A two-helix minibinder against an Acidobacteriota ferredoxin subunit

The binder covers a mixed surface of the target, where loops meet the ends of strands and a short helix. Part of it is apolar, built from prolines, alanines, a valine and an exposed tyrosine. Beside this lie polar spots, a histidine, an aspartate and free backbone groups, and at one edge an arginine and a glutamate offer opposite charges. The target is the ferredoxin subunit of a nitrite reductase and ring-hydroxylating dioxygenase, possibly one domain of it. The structures are predictions, and every judgement of binding here is computed from them rather than measured.

Target sequence: MIVKLCDAKDLPAAGELKSFRGGKDFEICITPSQEGAGKLLAFDNRCPHQHAPLSAGHMDGCRVVCPYHAWSWDVTTGKSDNAADPDLPRYEVRQYGDEVFIQLPGSAG

Starting binder, 90 residues: NKKDEKRLKKLFGISDQLIGQLLEARDEREPVTRQYDKLKQKGGGSEEVLNELLEIRSEYNEIFEALEKRIRKRSREKYRLRKKIARQNQ

Folding the sequences together gives this model.
Amino acid sequence: MIVKLCDAKDLPAAGELKSFRGGKDFEICITPSQEGAGKLLAFDNRCPHQHAPLSAGHMDGCRVVCPYHAWSWDVTTGKSDNAADPDLPRYEVRQYGDEVFIQLPGSAG
Amino acid sequence: NKKDEKRLKKLFGISDQLIGQLLEARDEREPVTRQYDKLKQKGGGSEEVLNELLEIRSEYNEIFEALEKRIRKRSREKYRLRKKIARQNQ
Repeated sequence: MIVKLCDAKDLPAAGELKSFRGGKDFEICITPSQEGAGKLLAFDNRCPHQHAPLSAGHMDGCRVVCPYHAWSWDVTTGKSDNAADPDLPRYEVRQYGDEVFIQLPGSAG
Repeated sequence: NKKDEKRLKKLFGISDQLIGQLLEARDEREPVTRQYDKLKQKGGGSEEVLNELLEIRSEYNEIFEALEKRIRKRSREKYRLRKKIARQNQ
């Protein structure tokens, strides 16, 4: 399922985090990559540990740090710094002109 | 070490309270956003009603952003402190 996530003007600066609604059932955290202009990284905004909003955390390089217990996930692989934690769900996101679209699991459209 | 662990525990308590407030603000903002989108899409909302919904949403956005800043500050401090403690324990 491909849905519009936001307008490109609403994206945060590179290395910053912001959340958006992904259709009816998803909350998506997005961050522009610090390594390349225009590349976007998108993942579930719910921390896999206890569902804290990751958008209220911060980035350390390619890792997002959860604001609750300060655990972190690599946003390029989804892997935790703690092997016991679940992976961070990630989604394909692309910008077309002034709009940003995300591919989410669900019924084909 | 022990001083750092006590500080870390205090920061967790503060963060838990602030995150609770942020999630409440998000939940309260959601129906306002949904109503605005519904009326805008159908073209049935009056200018006055649409502007009122935007104002309410803006007030929640300000609360949300202020809470995010407070939470993020503590998130950075907790992260530094957790790493410091881990280094002390090898």

In the starting model, helix 1 of the binder runs from F12 and I19, over target residues P67, Y68 and H69, to R26, E30 and D37, which pair with target residues E27 and R21. Helix 2 places E68 and I71 near target A56, R72 and S75 near H58, and Y79 over H58, D60, V65 and A70. This design is the first incumbent.

The first mutant carries R26I and Y79G. In the incumbent, R26 on helix 1 forms a salt bridge with target E27, while Y79 on helix 2 lies against H58, D60, V65 and A70 and hydrogen-bonds to D60. The double mutant is predicted to destabilize the complex severely, and the incumbent stays. The model no longer settles on a reliable placement, so new contacts cannot be read. Glycine has no side chain to replace the tyrosine and isoleucine cannot pair with E27, but the two losses are not separated.

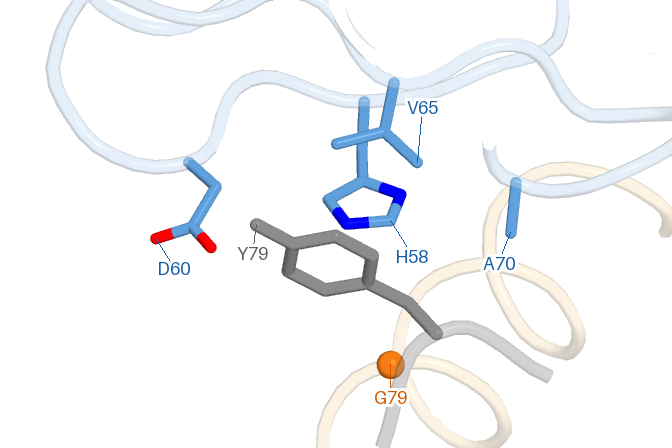
Close-up of Y79G, with the old side chain in gray, the new one in orange and target residues H58, D60, V65 and A70 in blue. The close-ups each come from a single predicted structure, whose polar contacts are dashed; the description keeps to bonds found in a majority of the models.

The second mutant has one mutation, R82A, near the end of helix 2. R82 hydrogen-bonds to the backbone of target H69 and rests against W71. The mutant is a poorer predicted binder, and the incumbent is kept. A82 has no lasting contact with the target, probably because its small side chain cannot reach what the arginine reached.

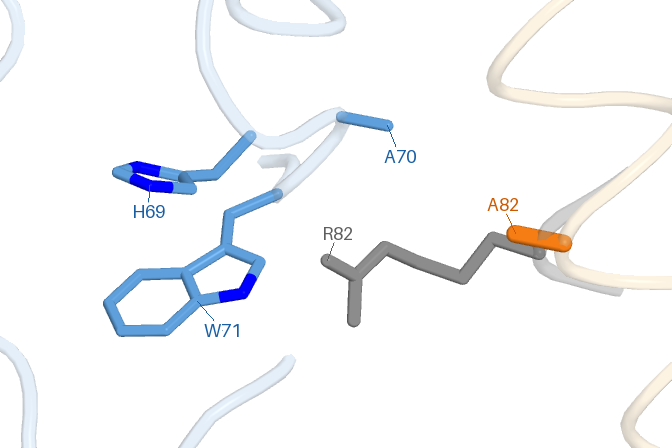
Close-up of R82A, with target residues H69, A70 and W71.

Next comes E68P on helix 2, where E68 sits against target A56. The modelled interaction gets much weaker, and the incumbent stands. No trustworthy pose remains from which to read P68's contacts. Proline fits poorly inside a helix, so the likely fault is damage to helix 2 itself rather than the loss of one contact.

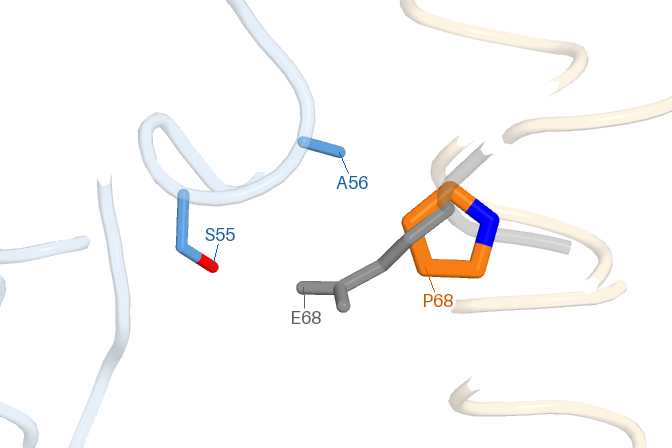
Close-up of E68P, with target residues S55 and A56.

The fourth mutant combines T33E and R82I. T33, on helix 1, only grazes target R21, and R82 has the H69 backbone hydrogen bond and W71 contact already described. The pair is predicted to stabilize the complex, and this mutant becomes the incumbent. E33 now lies against R21, I82 lightly touches H69 and A70, R29 gains a salt bridge with E27, and D16 loses its hydrogen bond to Y68. A negative charge near R21 is a plausible source of the gain, though the share owed to R82I is unknown.

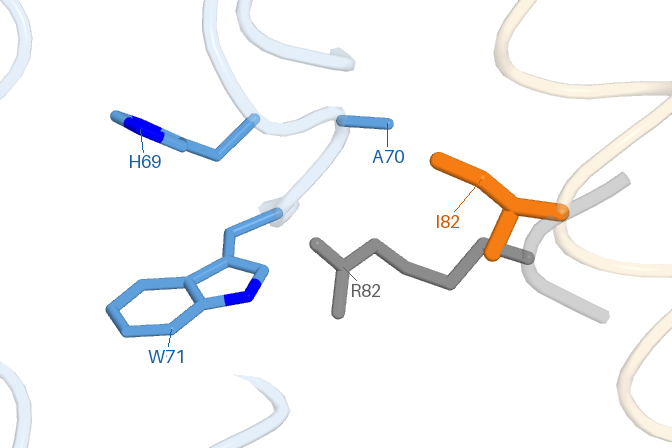
Close-up of R82I, with target residues H69, A70 and W71.

Against this new incumbent, the fifth mutant carries E68R and Y79R. E68 now hydrogen-bonds to target S55 and lies against S55 and A56; Y79 covers H58, D60 and V65 and hydrogen-bonds to D60. The mutant ranks far lower, and the incumbent is unchanged. The predicted pose is too uncertain to show what either arginine does. Two long, charged side chains replace an acid and an aromatic ring, a change that may suit this surface badly, but the mutations are not tested apart.

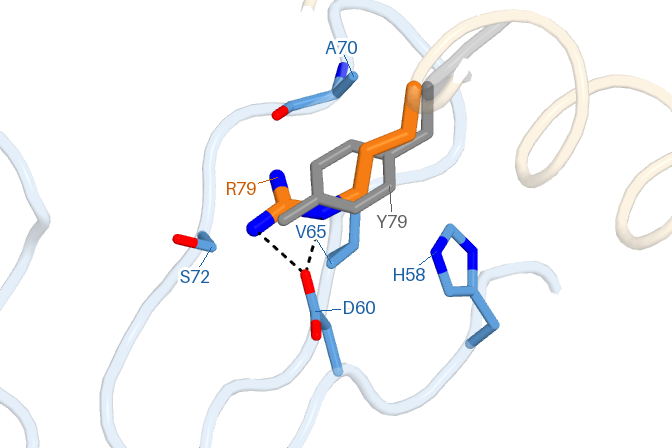
Close-up of Y79R, with target residues H58, D60, V65, A70 and S72.

The sixth mutant is D16L, on helix 1, where D16 has only a marginal contact with target Y68. It is a better predicted binder and takes over as the incumbent. L16 now sits firmly against Y68, and an apolar side chain probably suits the tyrosine's ring better than a charged one.

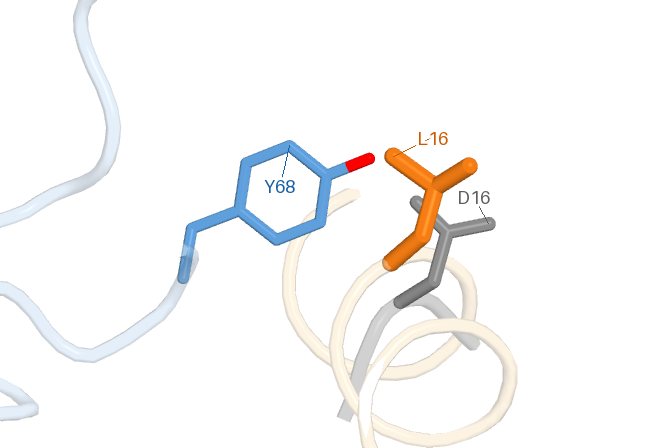
Close-up of D16L, with target residue Y68.

The seventh mutant pairs F12Y with Q41E, both on helix 1. F12 lies against target Y68 and H69, while Q41 has no steady contact. The predicted binding is essentially level with the incumbent's, which is retained. Y12 keeps both of the phenylalanine's neighbours and E41 still touches nothing lasting, while K78 exchanges its hydrogen bond to the Y68 backbone for side-chain packing. An aromatic ring persists at position 12, which may be why little changes.

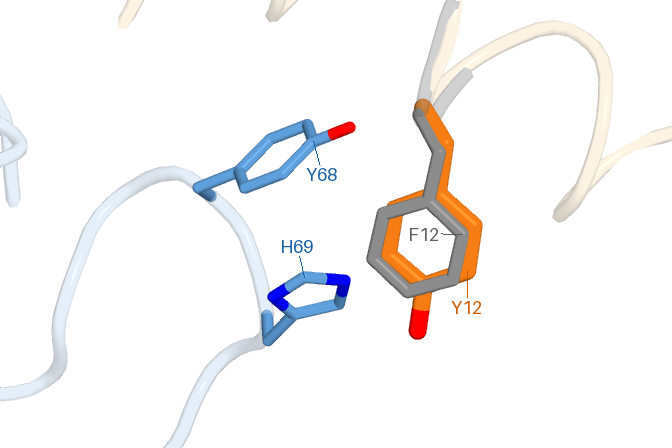
Close-up of F12Y, with target residues Y68 and H69.

K78M follows, on helix 2. The side chain of K78 hydrogen-bonds to the backbone of target P67 and Y68. Computed binding falls with this mutation, so the incumbent remains. M78 makes only faint contact with the same two residues. Methionine lacks lysine's charged, hydrogen-bonding end group, and that loss is the probable reason.

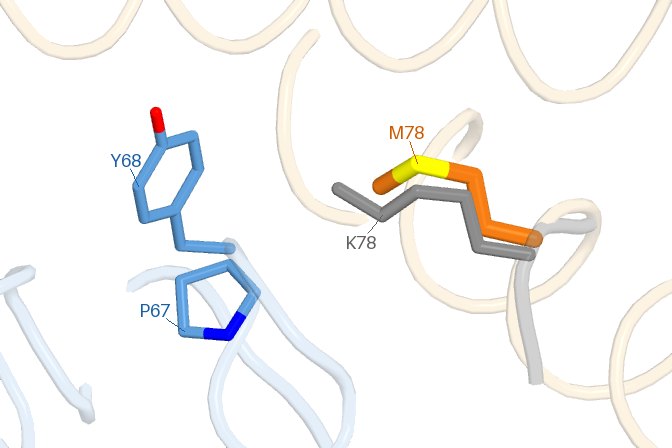
Close-up of K78M, with target residues P67 and Y68.

The ninth mutant carries I71R and Y79K, both on helix 2. I71 nestles against target A56 and P67, and Y79 still covers H58, D60 and V65 with its hydrogen bond to D60. The complex is predicted to be strongly destabilized, and the incumbent holds. Again, no dependable pose emerges. Putting a charge where I71 meets apolar neighbours is likely to be costly, as is losing the aromatic ring at 79, but the model cannot divide the blame.

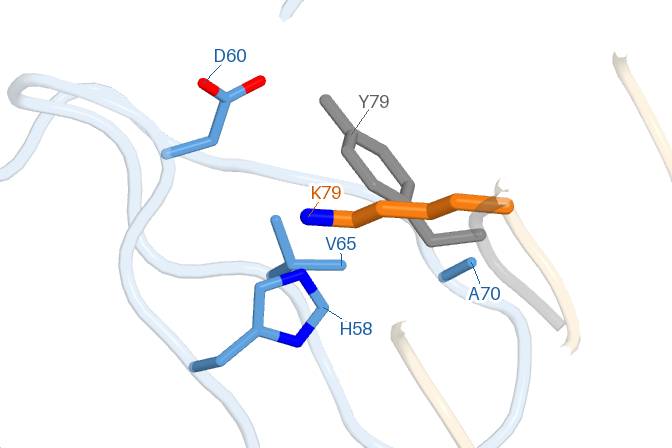
Close-up of Y79K, with the mutant laid onto the earlier design's pose and target residues H58, D60, V65 and A70 shown.

The tenth mutant joins two conservative mutations, E68D and K78R. E68 hydrogen-bonds to target S55 and touches S55 and A56; K78 holds the backbone of P67 and Y68. The mutant ranks lower than the incumbent, which is kept. R78 preserves both backbone hydrogen bonds, while D68 keeps only A56, and the binder's R34 now sits near the like-charged R21. Aspartate's shorter side chain may explain the lost S55 contact, but K78R could also contribute to the result.

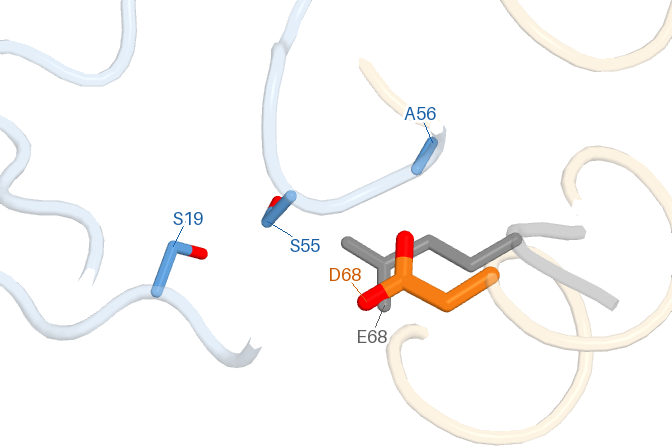
Close-up of E68D, with target residues S19, S55 and A56.

Another pair, R26A and E68K, makes the eleventh mutant. R26 lies along target E27, and E68 has its S55 and A56 contacts. The modelled interaction gets weaker, leaving the incumbent in place. A26 has no lasting contact, whereas K68 hydrogen-bonds to both S19 and S55 and stays against A56; K78 also gains packing on Y68. Since position 68 remains well connected, the loss of R26's contact with E27 is the more visible deficit, though not a proven cause.

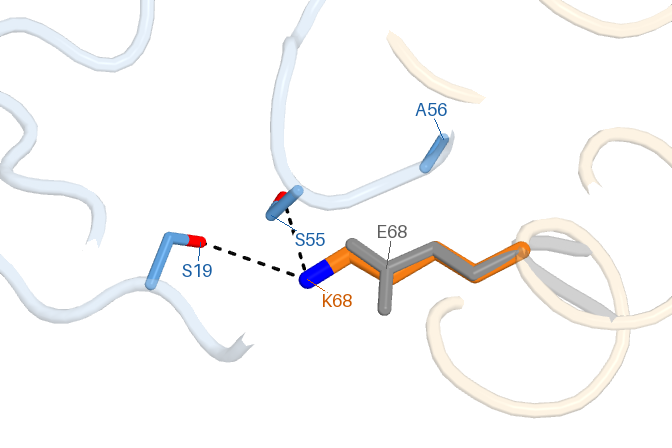
Close-up of E68K, with target residues S19, S55 and A56.

The twelfth mutant is L23M on helix 1, where L23 makes slight contact with target P53. Its predicted binding is about equal to the incumbent's, and the incumbent stays. M23 does press more closely on P53, but it exchanges one apolar side chain for another, so a small effect is unsurprising.

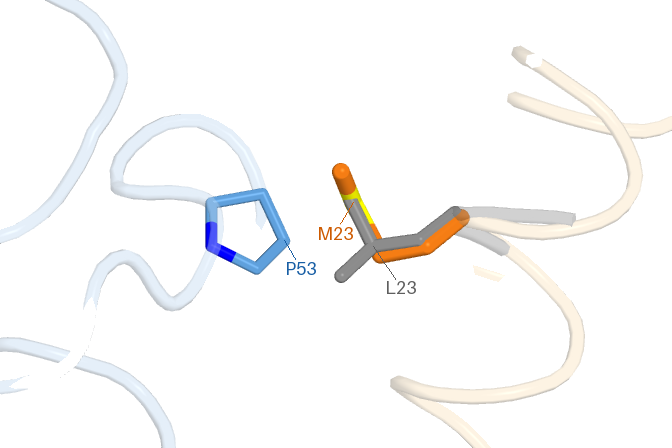
Close-up of L23M, with target residue P53.

I19V also lies on helix 1. I19 fits against target P53, P67 and Y68. The mutation yields a poorer predicted binder, and the incumbent is not replaced. V19 still meets P53 and Y68 but no longer P67. Valine is one carbon smaller, which probably leaves this apolar contact less well filled.

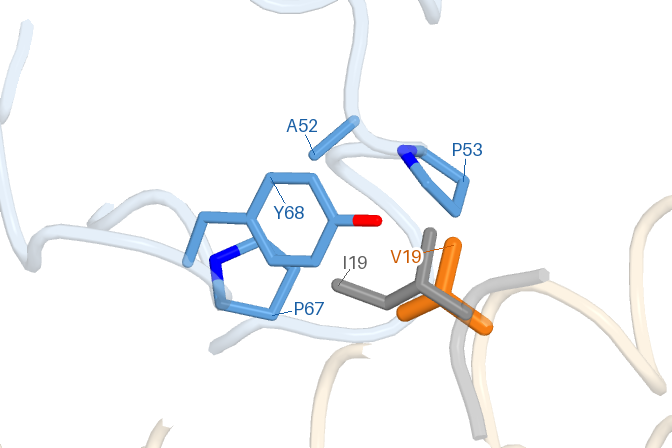
Close-up of I19V, with target residues A52, P53, P67 and Y68.

The fourteenth mutant unites F12W and E30D on helix 1. F12 lies against target Y68 and H69, and E30 forms a salt bridge with R21. Together the mutations are predicted to destabilize the complex, and the incumbent survives. W12 hydrogen-bonds to the Y68 backbone but loses the earlier packing, and D30 has no steady contact. E33 picks up a salt bridge with R21, while R26 and R29 lose their contacts with E27 and E68 loses its packing on S55. Aspartate's shorter reach may account for the change at 30; the effect of tryptophan alone stays unknown.

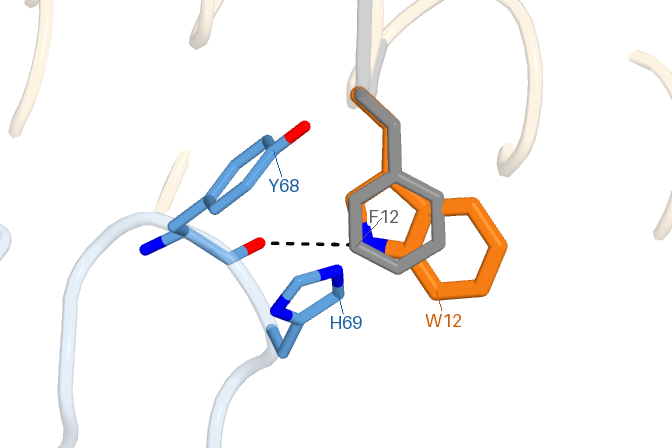
Close-up of F12W, with target residues Y68 and H69.

E30H tests position 30 by itself, starting from the same salt bridge with target R21. This mutant, too, is predicted to bind less well than the incumbent, which is retained. H30 only brushes R21 and K24. E33 takes up a salt bridge with R21 in place of its packing there, but R26 and R29 again lose E27. Histidine lacks glutamate's negative charge, so it is likely a weak partner for R21, and E33 does not appear to make up the difference.

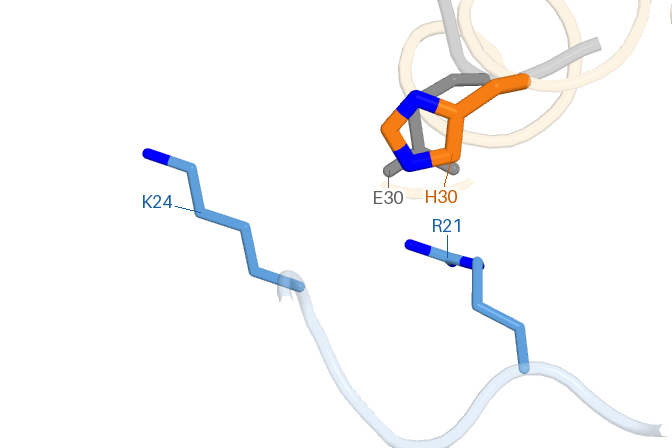
Close-up of E30H, with target residues R21 and K24.

The sixteenth mutant is Y79I, which isolates position 79 on helix 2. Y79 covers target H58, D60 and V65 and hydrogen-bonds to D60. The mutant ranks lower, and the incumbent stays. I79 rests on A70 alone, and S75 loses its hydrogen bond to H58. Isoleucine is apolar but has neither an aromatic ring nor a hydroxyl, which plausibly explains the loss.

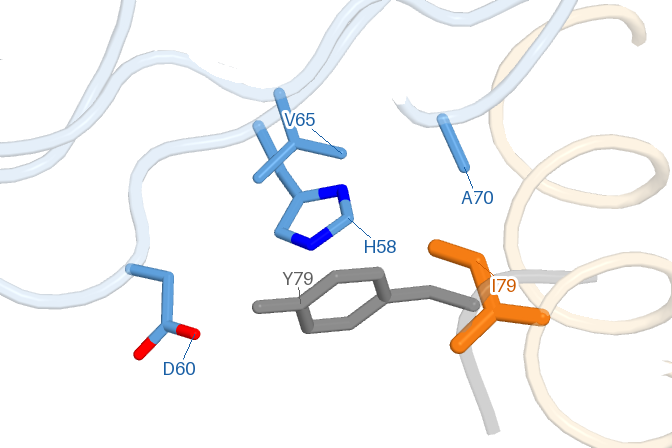
Close-up of Y79I, with target residues H58, D60, V65 and A70.

The incumbent after this last mutant is the overall best: the starting design with T33E, R82I and D16L. It is predicted to bind far better than the start.

Final binder: NKKDEKRLKKLFGISLQLIGQLLEARDEREPVERQYDKLKQKGGGSEEVLNELLEIRSEYNEIFEALEKRIRKRSREKYRLIKKIARQNQ

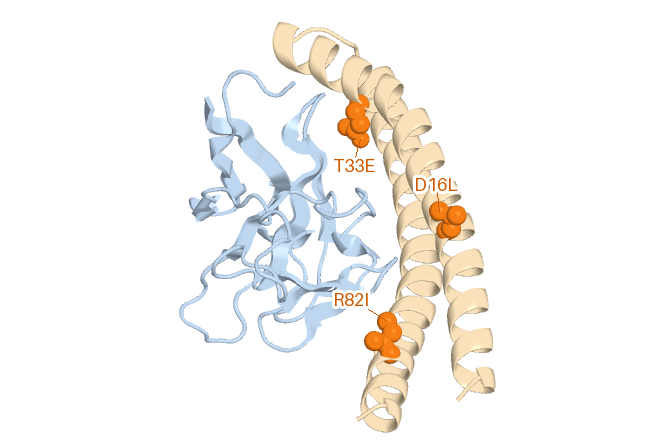
The whole final complex, with the target in pale blue, the binder in pale orange and the side chains that differ from the start as orange spheres.

The predictions favor a binder that matches each part of this surface with its own chemistry. Along helix 1, target Y68, P53 and P67 call for apolar side chains: leucine at 16, isoleucine rather than valine at 19, and phenylalanine or probably tyrosine at 12. Position 23 accepts leucine or methionine. Further along, target R21 favors acids, with glutamate at 30 the best supported; E33 arrives in a favorable pair, so its own worth is less certain. Arginines at 26 and 29 sit well beside E27, although no mutation tests 26 alone.

On helix 2, Y79 appears central: isoleucine alone weakens the prediction, and glycine, arginine and lysine all appear in mutants that fare far worse. Lysine at 78 suits the exposed backbone of P67 and Y68, and methionine does not replace it. Glutamate serves well at 68, where proline is the clearest thing to avoid. An apolar residue at 71 fits A56 and P67, and a charge there is a risk, though it is tested only alongside Y79K. At 82, alanine is unfavorable in the starting design, while isoleucine is acceptable at least together with T33E.